The target was a bacterial antibiotic biosynthesis monooxygenase. Its site spanned strands, loops and a short helical stretch, mixing aromatic and aliphatic side chains with charged ones, mostly acidic.

Target sequence: MSEPTASSERPAPPVGSVVRLWHGWVETVNKDEYIAYMDRSGMAGYRETPGNRGAYIMSRDHEDGRSTIVTVSYWESFDAIRAFAGDEIDRARFYPEDDQFLVDREWIVTHYTVGA

Starting antibody Fv: VH: DVQLQESGPSLVKPSQTLSLTCSVTGDSSTVEFLSWIRKFPGNRLEYMGYVSQRGKAKYNPSLKSRISITRDTSKNQYYLDLNSVTTEDTATYYCANDMGEYWGQGTLVTVSA VL: DIVLTQSPATLSVTPGNSVSLSCRASQSIENSLHWYQQKSHESPRLLIKAASTLESGIPSRFSGSGSGTDFTLSINSVETEDFGMYFCQQLLRSPLTFGGGTKLEIK

In silico complex, binder last:
């Protein structure tokens, strides 16, 4: 038995939700492989965590043959992130194969609160 | 908890290679990246580079042609080699984890003829 | 390279008074900044992570604020054990860099 859906329009994250944002840099030739790796590693881990409302990977190619990778995740609260990351929520978490892809990386993860 | 300790010579002649060891004891799993940092006379700190648990290193471009950071997993030891030293390399050398929670005690290395 | 400029170079204070130390970045580093204390003959000690998060075991009289390019370390009611050097470090982009330090000394 299924519940009826209330709307065909996707709701925006509620005010007070938290966005977790990270940047890394790779060689463009490796971008697609790295995105696939992250999707099945770090992003999958986020999506499995209670209180996660989505996790996405974005990229931008540059003329020098490198690409910026951005991960964006949405969370119910800072407490939901602490349940995932412990008290060190600002610390970036890396997986074993990140080393072979990343030419540079952010060590600190930035968090934003949805205001509107 | 984890403990870091630097060891190596305190005096190195110009043009030689400065070689230091960082020994890690305790819960070594908390050291995902091992960094080397040095403090010059006059209190200027310089981040030299790091090595990951997989053995991948990244160096400050100012040192890239002279520096090597490596590890020996069987000994829980990390190594700094700095080639072709000059008196400008006189400093206190530290190892630290990536987020700076744990530092060795530091070792003063003097480069002098 | 991202340059961190700390001011003042030296700050003299009487124990019991409060102080603020400045760190300015040459470009936005968001909140990717650590603060360290280093006393004579000791290793650096992490005080503040990510601009404002107090490290475990650090007295609550220490606090950090700011984001982007302007950061402040505040010490409320300075104690005699607080005298020494203070450094900021950016962790946004390689090479990671430190500020030039502020010496906190007794007046």
């Amino acid at each position: 038995m299924s519940e009826p859906t209330a709307s065909s329009e996707r709701p925006a994250p509620p005010v007070g939700s938290v966005v977790r944002l990270w940047h890394g840099w790779v060689e463009t030739v490796n971008k697609d492989e790295y995105i696939a790796y992250m999707d099945r590693s770090g992003m999958a881990g986020y999506r499995e965590t209670p209180g996660n409302r989505g996790a996405y990977i974005m990229s931008r190619d540059h003329e020098d043959g490198r690409s910026t990778i951005v991960t964006v995740s949405y969370w119910e609260s800072f407490d939901a992130i602490r349940a995932f990351a412990g008290d060190e929520i600002d610390r970036a978490r890396f997986y074993p194969e990140d080393d072979q892809f990343l030419v540079d990386r952010e060590w600190i993860v930035t968090h934003y609160t949805v205001g509107a | 908890d984890v403990q870091l300790q630097e060891s190596g010579p305190s005096l190195v002649k110009p043009s030689q290679t400065l070689s230091l060891t960082c020994s890690v004891t305790g819960d070594s799993s908390t050291v995902e990246f091992l960094s080397w940092i040095r403090k010059f006379p006059g209190n200027r700190l310089e981040y030299m580079g790091y090595v990951s648990q997989r053995g991948k290193a990244k160096y400050n471009p100012s040192l890239k042609s002279r520096i090597s950071i490596t590890r020996d997993t069987s000994k829980n030891q990390y190594y700094l080699d700095l080639n072709s030293v000059t008196t400008e390399d006189t400093a206190t050398y530290y190892c630290a984890n990536d987020m700076g929670e744990y530092w060795g005690q530091g070792t003063l290395v003097t480069v002098s003829a | 390279d991202i340059v961190l400029t700390q001011s003042p170079a030296t700050l003299s204070v009487t124990p019991g008074n409060s102080v603020s130390l400045s760190c300015r970045a040459s470009q936005s580093i968001e909140n990717s900044l650590h603060w360290y204390q280093q006393k004579s003959h000791e290793s650096p000690r992490l005080l503040i992570k990510a601009a404002s998060t107090l490290e475990s075991g650090i007295p609550s009289r220490f606090s950090g604020s700011g984001s982007g390019t302007d950061f402040t370390l505040s010490i409320n009611s300075v104690e005699t054990e607080d005298f020494g050097m203070y450094f900021c470090q950016q962790l946004l982009r390689s090479p990671l860099t430190f500020g030039g330090g502020t010496k906190l000394e007794i007046k």

Numbering ran sequentially along each chain. Nothing was measured experimentally; all structures and binding effects were computed. Each round added mutations to the template, the best design up to that point.

Round 1 made light-chain Asn31Trp/Ser32Tyr. Asn31 had grazed target Asp90, Ile108, Val109 and Thr110, and Ser32 had rested against Ile108. Computationally, the variant bound far less favorably than the template and was dropped. It could not be placed reliably on the target, perhaps because the aromatic rings needed more room than this edge offered.

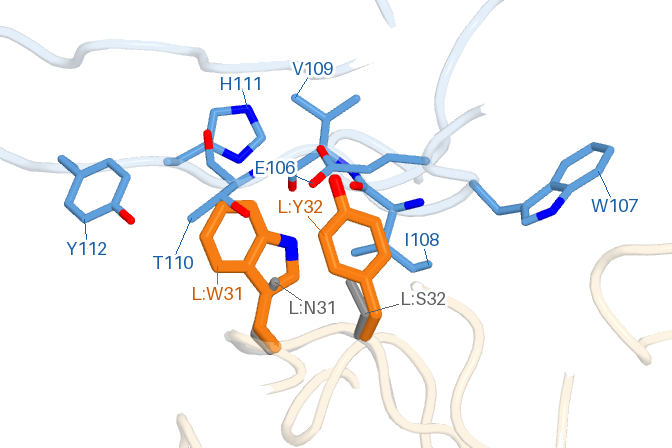
Light-chain Asn31Trp/Ser32Tyr overlaid on the template's pose, with old side chains gray, new ones orange and target residues Glu106 to Tyr112 blue. Here and below, any dashes link polar atoms that lie close in one sampled model; the text goes by what most predictions agree on, which may be fewer bonds.

Round 2 combined heavy-chain Phe33Leu with light-chain Ser94Phe/Leu96Phe. Phe33 had lain against target Phe94, Arg105 and Trp107, Ser94 had hydrogen-bonded to target Asp104, and Leu96 had touched Trp107. The set was predicted to be strongly affinity-reducing and was discarded. No dependable pose emerged, so disturbed packing around target Trp107 was only a possible cause.

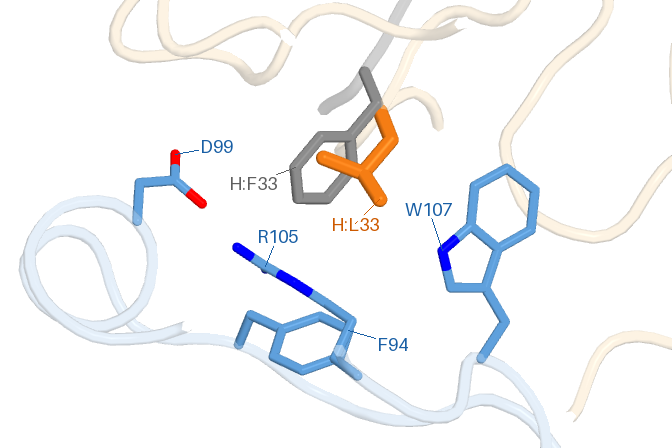
Heavy-chain Phe33Leu beside target Phe94, Asp99, Arg105 and Trp107.

Round 3 tried light-chain Leu91Asn/Arg93Asp in CDR-L3. Leu91 had contacted target Trp107, while Arg93 had leaned on target Trp25 and paired with Asp104. Predicted affinity fell sharply, and the template stayed. The binding mode was uncertain, but lost hydrophobic cover and a carboxylate facing target Asp104 were both plausible costs.

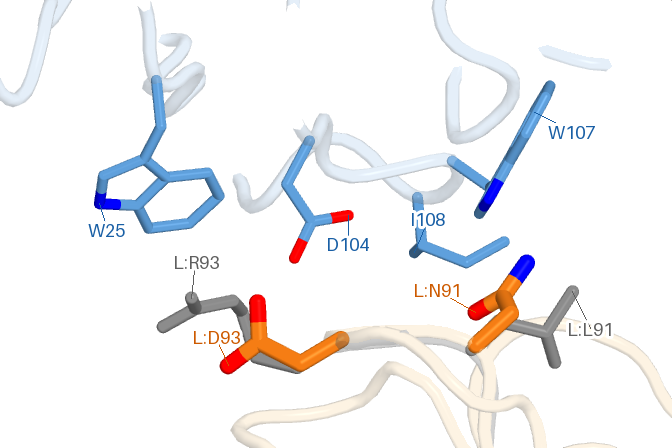
Light-chain Leu91Asn/Arg93Asp overlaid on the template's pose, near target Trp25, Asp104 and Trp107.

Round 4 joined heavy-chain Tyr50His/Arg54Glu to light-chain Arg93His. Tyr50 had met target Trp107, Arg54 had hydrogen-bonded to the backbone of target Pro96, and Arg93 had engaged target Trp25 and Asp104. The modelled effect was to weaken binding greatly, and the set was dropped. No convincing complex formed; shedding positive charge probably suited this acidic surface poorly.

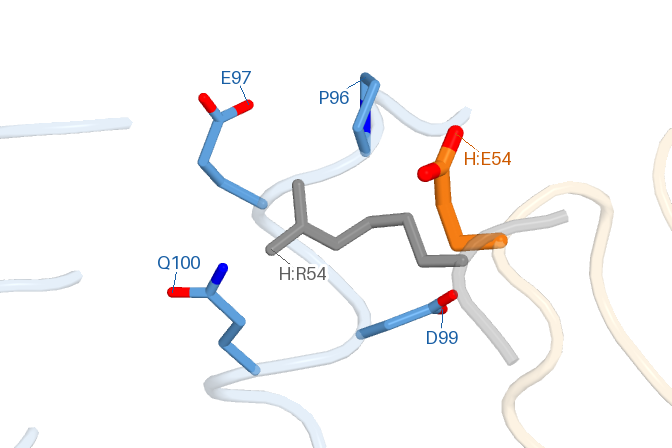
Heavy-chain Arg54Glu near target Pro96, Glu97, Asp99 and Gln100.

Round 5 made heavy-chain Lys58Leu and light-chain Asn31Lys/Ser94Glu. Lys58 had hydrogen-bonded to the backbone of target Val103, Asn31 had skimmed the target's Ile108 region, and Ser94 had bonded to target Asp104. Computationally, the variant bound comparably to the template, which was retained. Leu58 and Lys31 made only glancing contact. Glu94 brought like charge near target Asp104 but kept its backbone hydrogen bond, which may have made it tolerable.

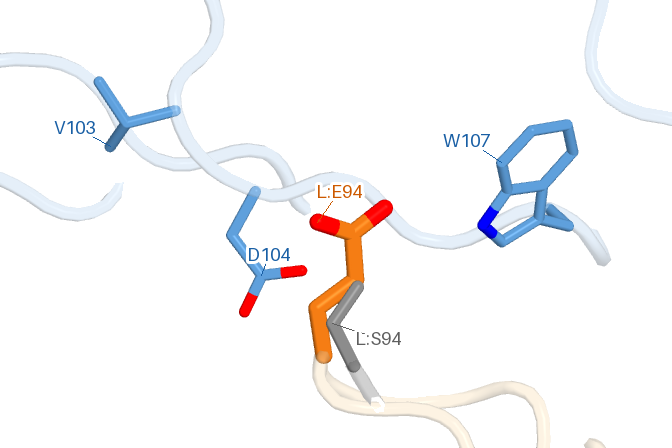
Light-chain Ser94Glu with target Val103, Asp104 and Trp107.

Round 6 paired heavy-chain Phe33Leu with light-chain Leu92Val. Phe33 had packed among target Phe94, Arg105 and Trp107, and Leu92 against target Glu106. The pair was classed as strongly affinity-reducing in prediction and set aside. No reliable pose resulted, though the smaller side chains may have left gaps.

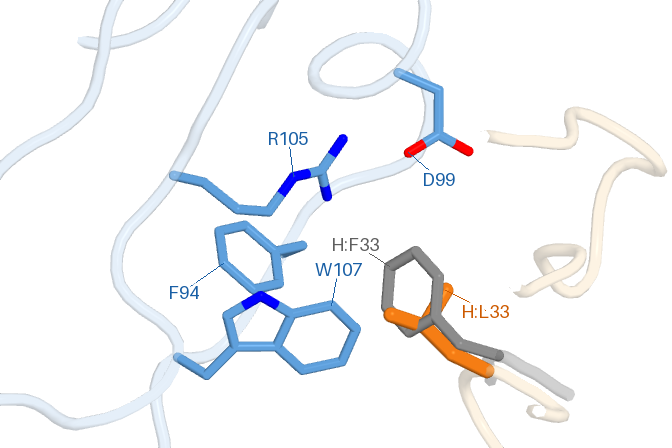
Heavy-chain Phe33Leu facing target Phe94, Arg105 and Trp107.

Round 7 introduced heavy-chain Asn97Trp/Asp98Trp in CDR-H3. Asn97 had brushed target Arg91, and Asp98 had formed a salt bridge with it. Computed affinity decreased, leaving the template in place. Trp97 found no lasting partner and Trp98 lay against target Arg91, packing that apparently did not repay the added bulk.

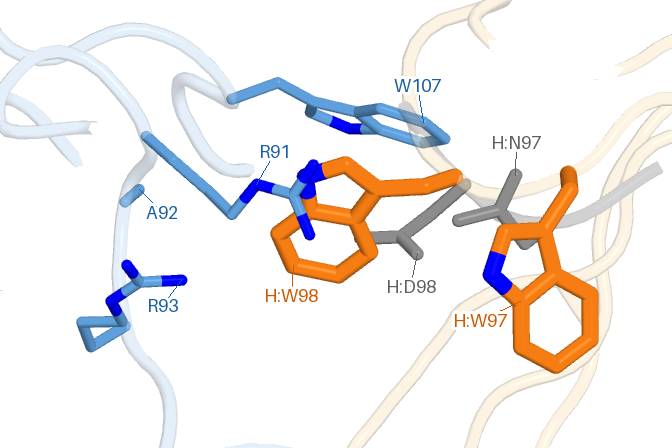
Heavy-chain Asn97Trp/Asp98Trp near target Arg91, Ala92, Arg93 and Trp107.

Round 8 made heavy-chain Lys58Leu/Asp98Gln. Lys58 had bonded to the target's Val103 backbone, and Asp98 had paired with target Arg91. The predicted effect was to strengthen binding, and the variant became the template. Leu58 only grazed target Val103, while Gln98 settled against target Trp107. Heavy-chain Lys56 gained a hydrogen bond to the target's Asp99 backbone, and light-chain Leu96 lost its Trp107 packing. A neutral amide may have suited the indole, but neither mutation was tested alone.

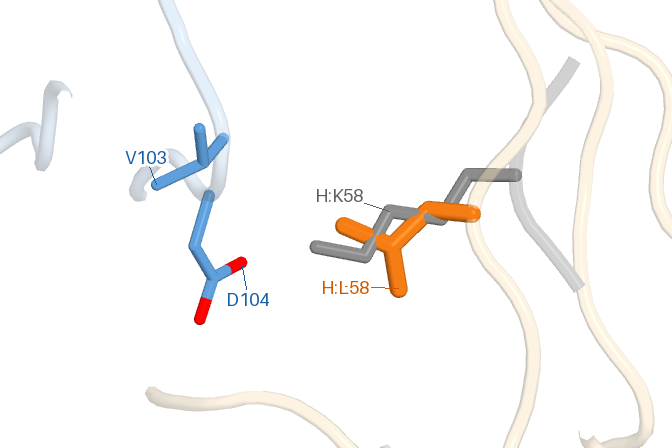
Heavy-chain Lys58Leu beside target Val103 and Asp104.

Round 9 combined heavy-chain Phe33Leu/Glu101Lys with light-chain Leu91His. Phe33 and Leu91 had both contacted target Trp107, and Glu101 had bridged to target Arg91 near Glu88. Computationally, the variant bound much less favorably and was discarded. Its placement was unresolved; thinner packing and a lysine facing target Arg91 could each have contributed.

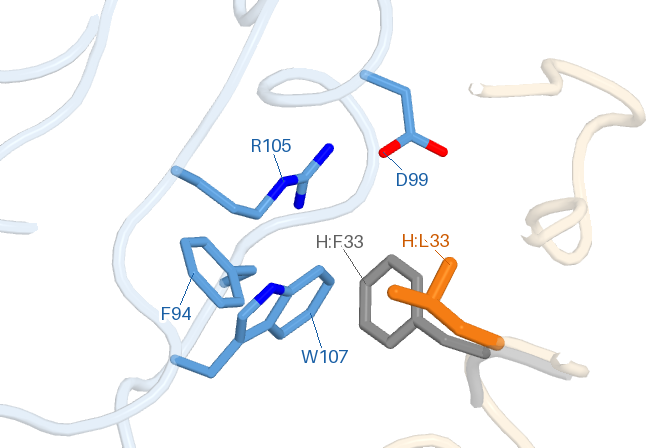
Heavy-chain Phe33Leu overlaid on the template's pose, with target Phe94, Arg105 and Trp107.

Round 10 tried heavy-chain Gln98Asp with light-chain Leu92Arg. Gln98 had touched target Trp107, and Leu92 target Glu106. The pair was predicted to be affinity-neutral and was not adopted. Asp98 regained its salt bridge with target Arg91, and Arg92 formed one with Glu106. Heavy-chain Met99 and light-chain Leu96 also picked up packing. The added contacts did not explain the tie, although opposing effects could have cancelled.

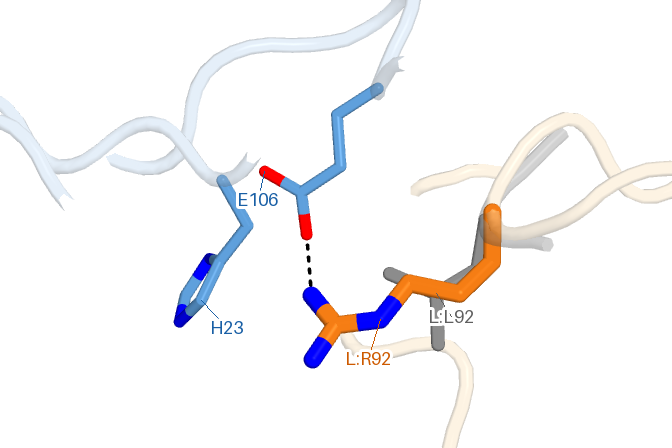
Light-chain Leu92Arg near target His23 and Glu106.

Round 11 made light-chain Leu92Arg/Arg93Ser. Leu92 had rested on target Glu106, and Arg93 had held target Trp25 and Asp104. Modelled affinity was maintained, and the template stayed. Arg92 paired with target Glu106 while Ser93 scarcely reached Asp104, so the new salt bridge may have offset the lost one.

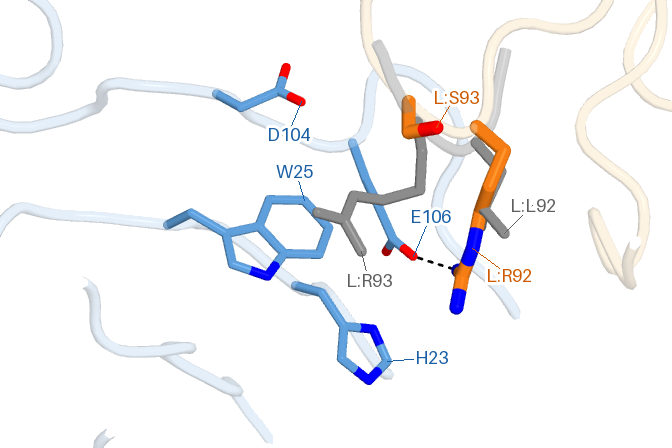
Light-chain Leu92Arg/Arg93Ser with target His23, Trp25, Asp104 and Glu106.

Round 12 introduced heavy-chain Val31Ile/Leu58His. Val31 had made no consistent target contact, and Leu58 had brushed target Val103. The computed effect was to strengthen binding, and both were carried forward. Ile31 remained off the interface, while His58 packed against target Val103. Light-chain Leu96 returned to target Trp107, and heavy-chain Lys56 lost its backbone hydrogen bond. Closer packing or an indirect effect on CDR-H1 might have been responsible.

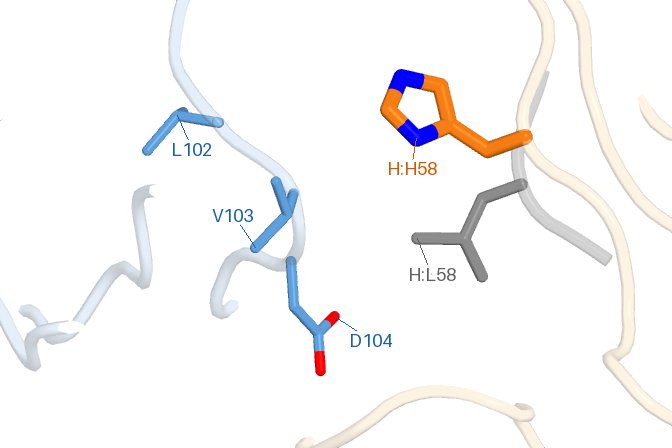
Heavy-chain Leu58His beside target Leu102, Val103 and Asp104.

Round 13 joined heavy-chain Tyr50His/Arg54Tyr to light-chain Leu91Met. Tyr50 and Leu91 had lain against target Trp107, and Arg54 against target Pro96. Computationally, the variant bound less favorably and was dropped. Each replacement kept its partner, and Met91 also reached target Ile108, so the contacts offered no clear explanation.

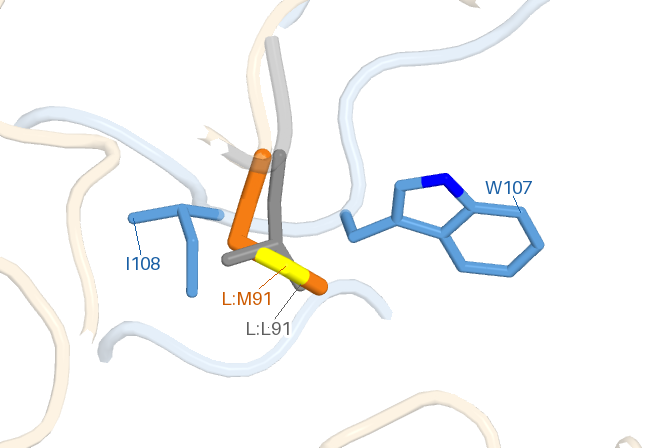
Light-chain Leu91Met with target Trp107 and Ile108.

Round 14 made heavy-chain Thr30Lys/His58Leu and light-chain Leu92Lys. Thr30 had lacked a steady partner, His58 had met target Val103, and Leu92 target Glu106. The set was predicted to be affinity-enhancing and became the template. Lys30 stayed clear of the target and Leu58 loosened from Val103, while Lys92 kept its packing and added a salt bridge to Glu106. Heavy-chain Glu32 now paired with target Arg91, light-chain Glu30 approached the like-charged Glu106, and light-chain Leu96 eased off target Trp107. The new charge pairs plausibly helped, though no mutation was isolated.

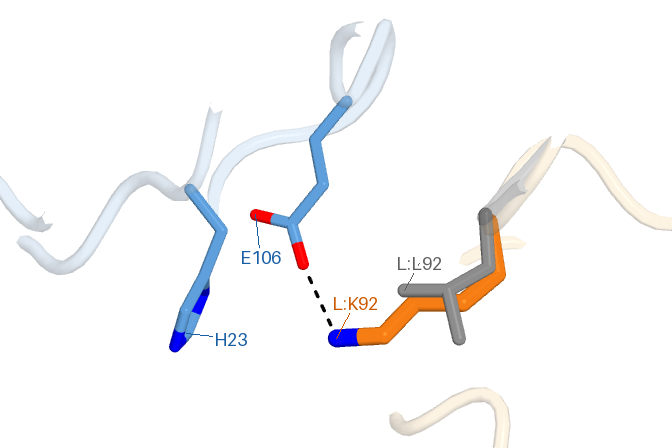
Light-chain Leu92Lys near target His23 and Glu106.

Round 15 tried light-chain Asn31Asp/Thr53His/Leu96Phe. Asn31 had by now hydrogen-bonded to target Thr110, while Thr53 and Leu96 had skimmed target Asp90 and Trp107, respectively. Predicted affinity decreased, and the template was kept. His53 bonded to Asp90 and Phe96 pressed against Trp107, but Asp31 merely touched Thr110, and heavy-chain Glu32 lost its salt bridge. These polar losses may have outweighed the gains.

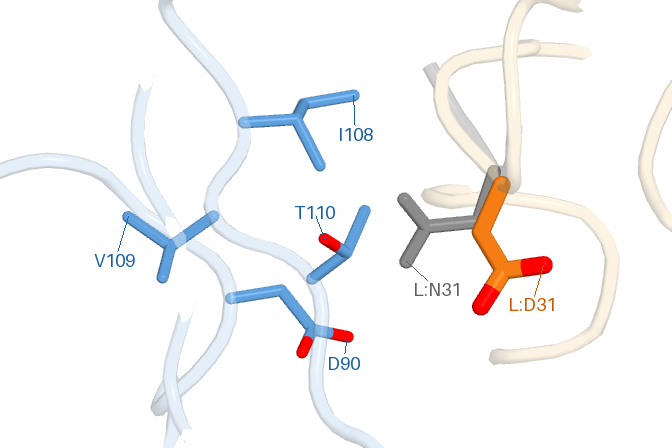
Light-chain Asn31Asp with target Asp90, Ile108, Val109 and Thr110.

Round 16 combined heavy-chain Phe33Ser/Leu58Ile with light-chain Ser32Asn. Phe33 had covered target Phe94, Arg105 and Trp107, Leu58 had grazed target Val103, and Ser32 had met target Ile108. The modelled effect was to weaken binding, so the set was discarded. Ile58 and Asn32 kept similar contacts, but Ser33 hardly reached Trp107, and light-chain Leu91 and heavy-chain Glu32 lost their partners. Removal of the ring seemed the likeliest cause.

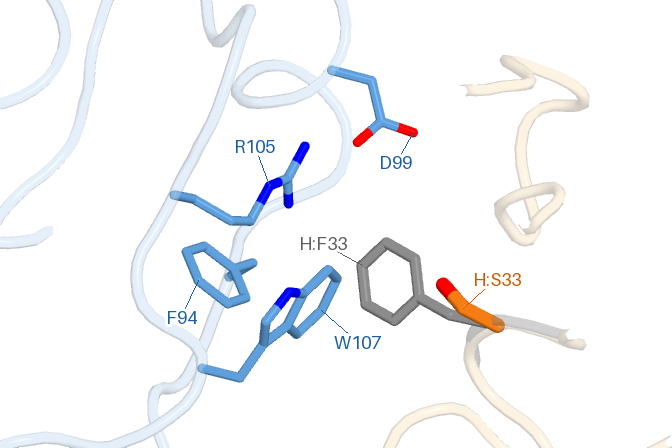
Heavy-chain Phe33Ser beside target Phe94, Arg105 and Trp107.

Round 17 made heavy-chain Phe33His and light-chain Leu91Phe/Leu96Trp. All three old residues had bordered target Trp107, Leu96 only loosely, and Phe33 had also touched target Phe94 and Arg105. Computationally, the variant bound far less favorably and was dropped. His33 kept Trp107 and bonded to target Asp99, while heavy-chain Ser52 lost that bond. Trp96 met Trp107, and Phe91 shifted to target Ile108. The larger light-chain rings may have distorted the fit.

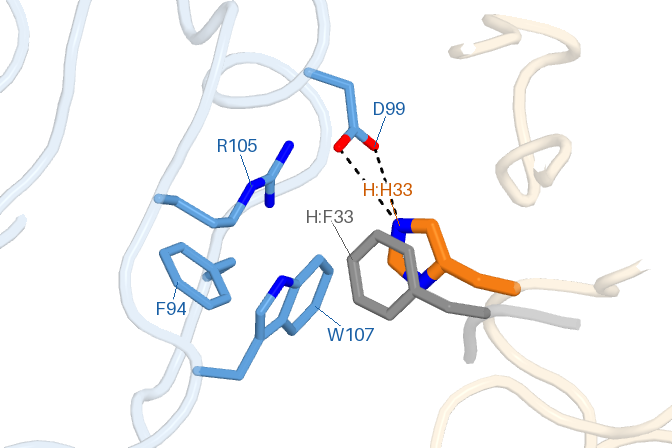
Heavy-chain Phe33His with target Phe94, Asp99, Arg105 and Trp107.

Round 18 joined heavy-chain Asn97Gln/Gln98Phe to light-chain Arg93Lys. Asn97 had brushed target Arg91, Gln98 had touched target Trp107, and Arg93 had engaged target Trp25 and Asp104. The set was predicted to be strongly affinity-reducing and was not kept. Gln97 and Phe98 retained their partners, but Lys93 disengaged and heavy-chain Phe33 left target Phe94. Since losing Arg93 had been tolerated in round 11, crowding in CDR-H3 may also have mattered.

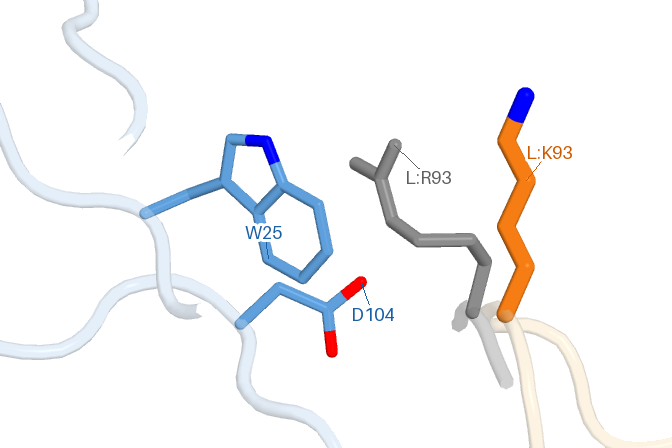
Light-chain Arg93Lys near target Trp25 and Asp104.

The best design came from round 14 and carried heavy-chain Thr30Lys/Val31Ile/Lys58Leu/Asp98Gln and light-chain Leu92Lys. It was predicted to bind far better than the starting Fv, with a confidently modelled interface.

Final sequences: VH: DVQLQESGPSLVKPSQTLSLTCSVTGDSSKIEFLSWIRKFPGNRLEYMGYVSQRGKALYNPSLKSRISITRDTSKNQYYLDLNSVTTEDTATYYCANQMGEYWGQGTLVTVSA VL: DIVLTQSPATLSVTPGNSVSLSCRASQSIENSLHWYQQKSHESPRLLIKAASTLESGIPSRFSGSGSGTDFTLSINSVETEDFGMYFCQQLKRSPLTFGGGTKLEIK

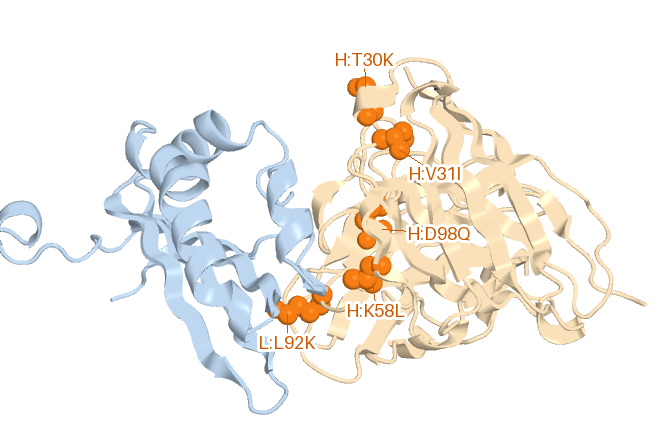
The final complex, with the target pale blue, the binder pale orange and side chains differing from the start as orange spheres.

Overall, the predictions favored a close fit around target Trp107, supplied by aromatic heavy-chain Phe33 and Tyr50, the amide of heavy-chain Gln98 and aliphatic light-chain Leu91. Every variant replacing Phe33, Tyr50 or Leu91 fared worse, though always alongside other mutations. Around this core, the favored design matched charges: light-chain Lys49, Lys92 and Arg93 faced target Glu88, Glu106 and Asp104, and heavy-chain Glu32 and Glu101 faced target Arg91. Small polar side chains at heavy-chain 52 and light-chain 31 and 94 supplied hydrogen bonds, while heavy-chain 58 accepted leucine or histidine. The predictions disfavored combinations that shrank the core aromatics, replaced heavy-chain Arg54, left CDR-L3 without positive charge, or put large rings at heavy-chain 98 or light-chain 31, 32 and 96.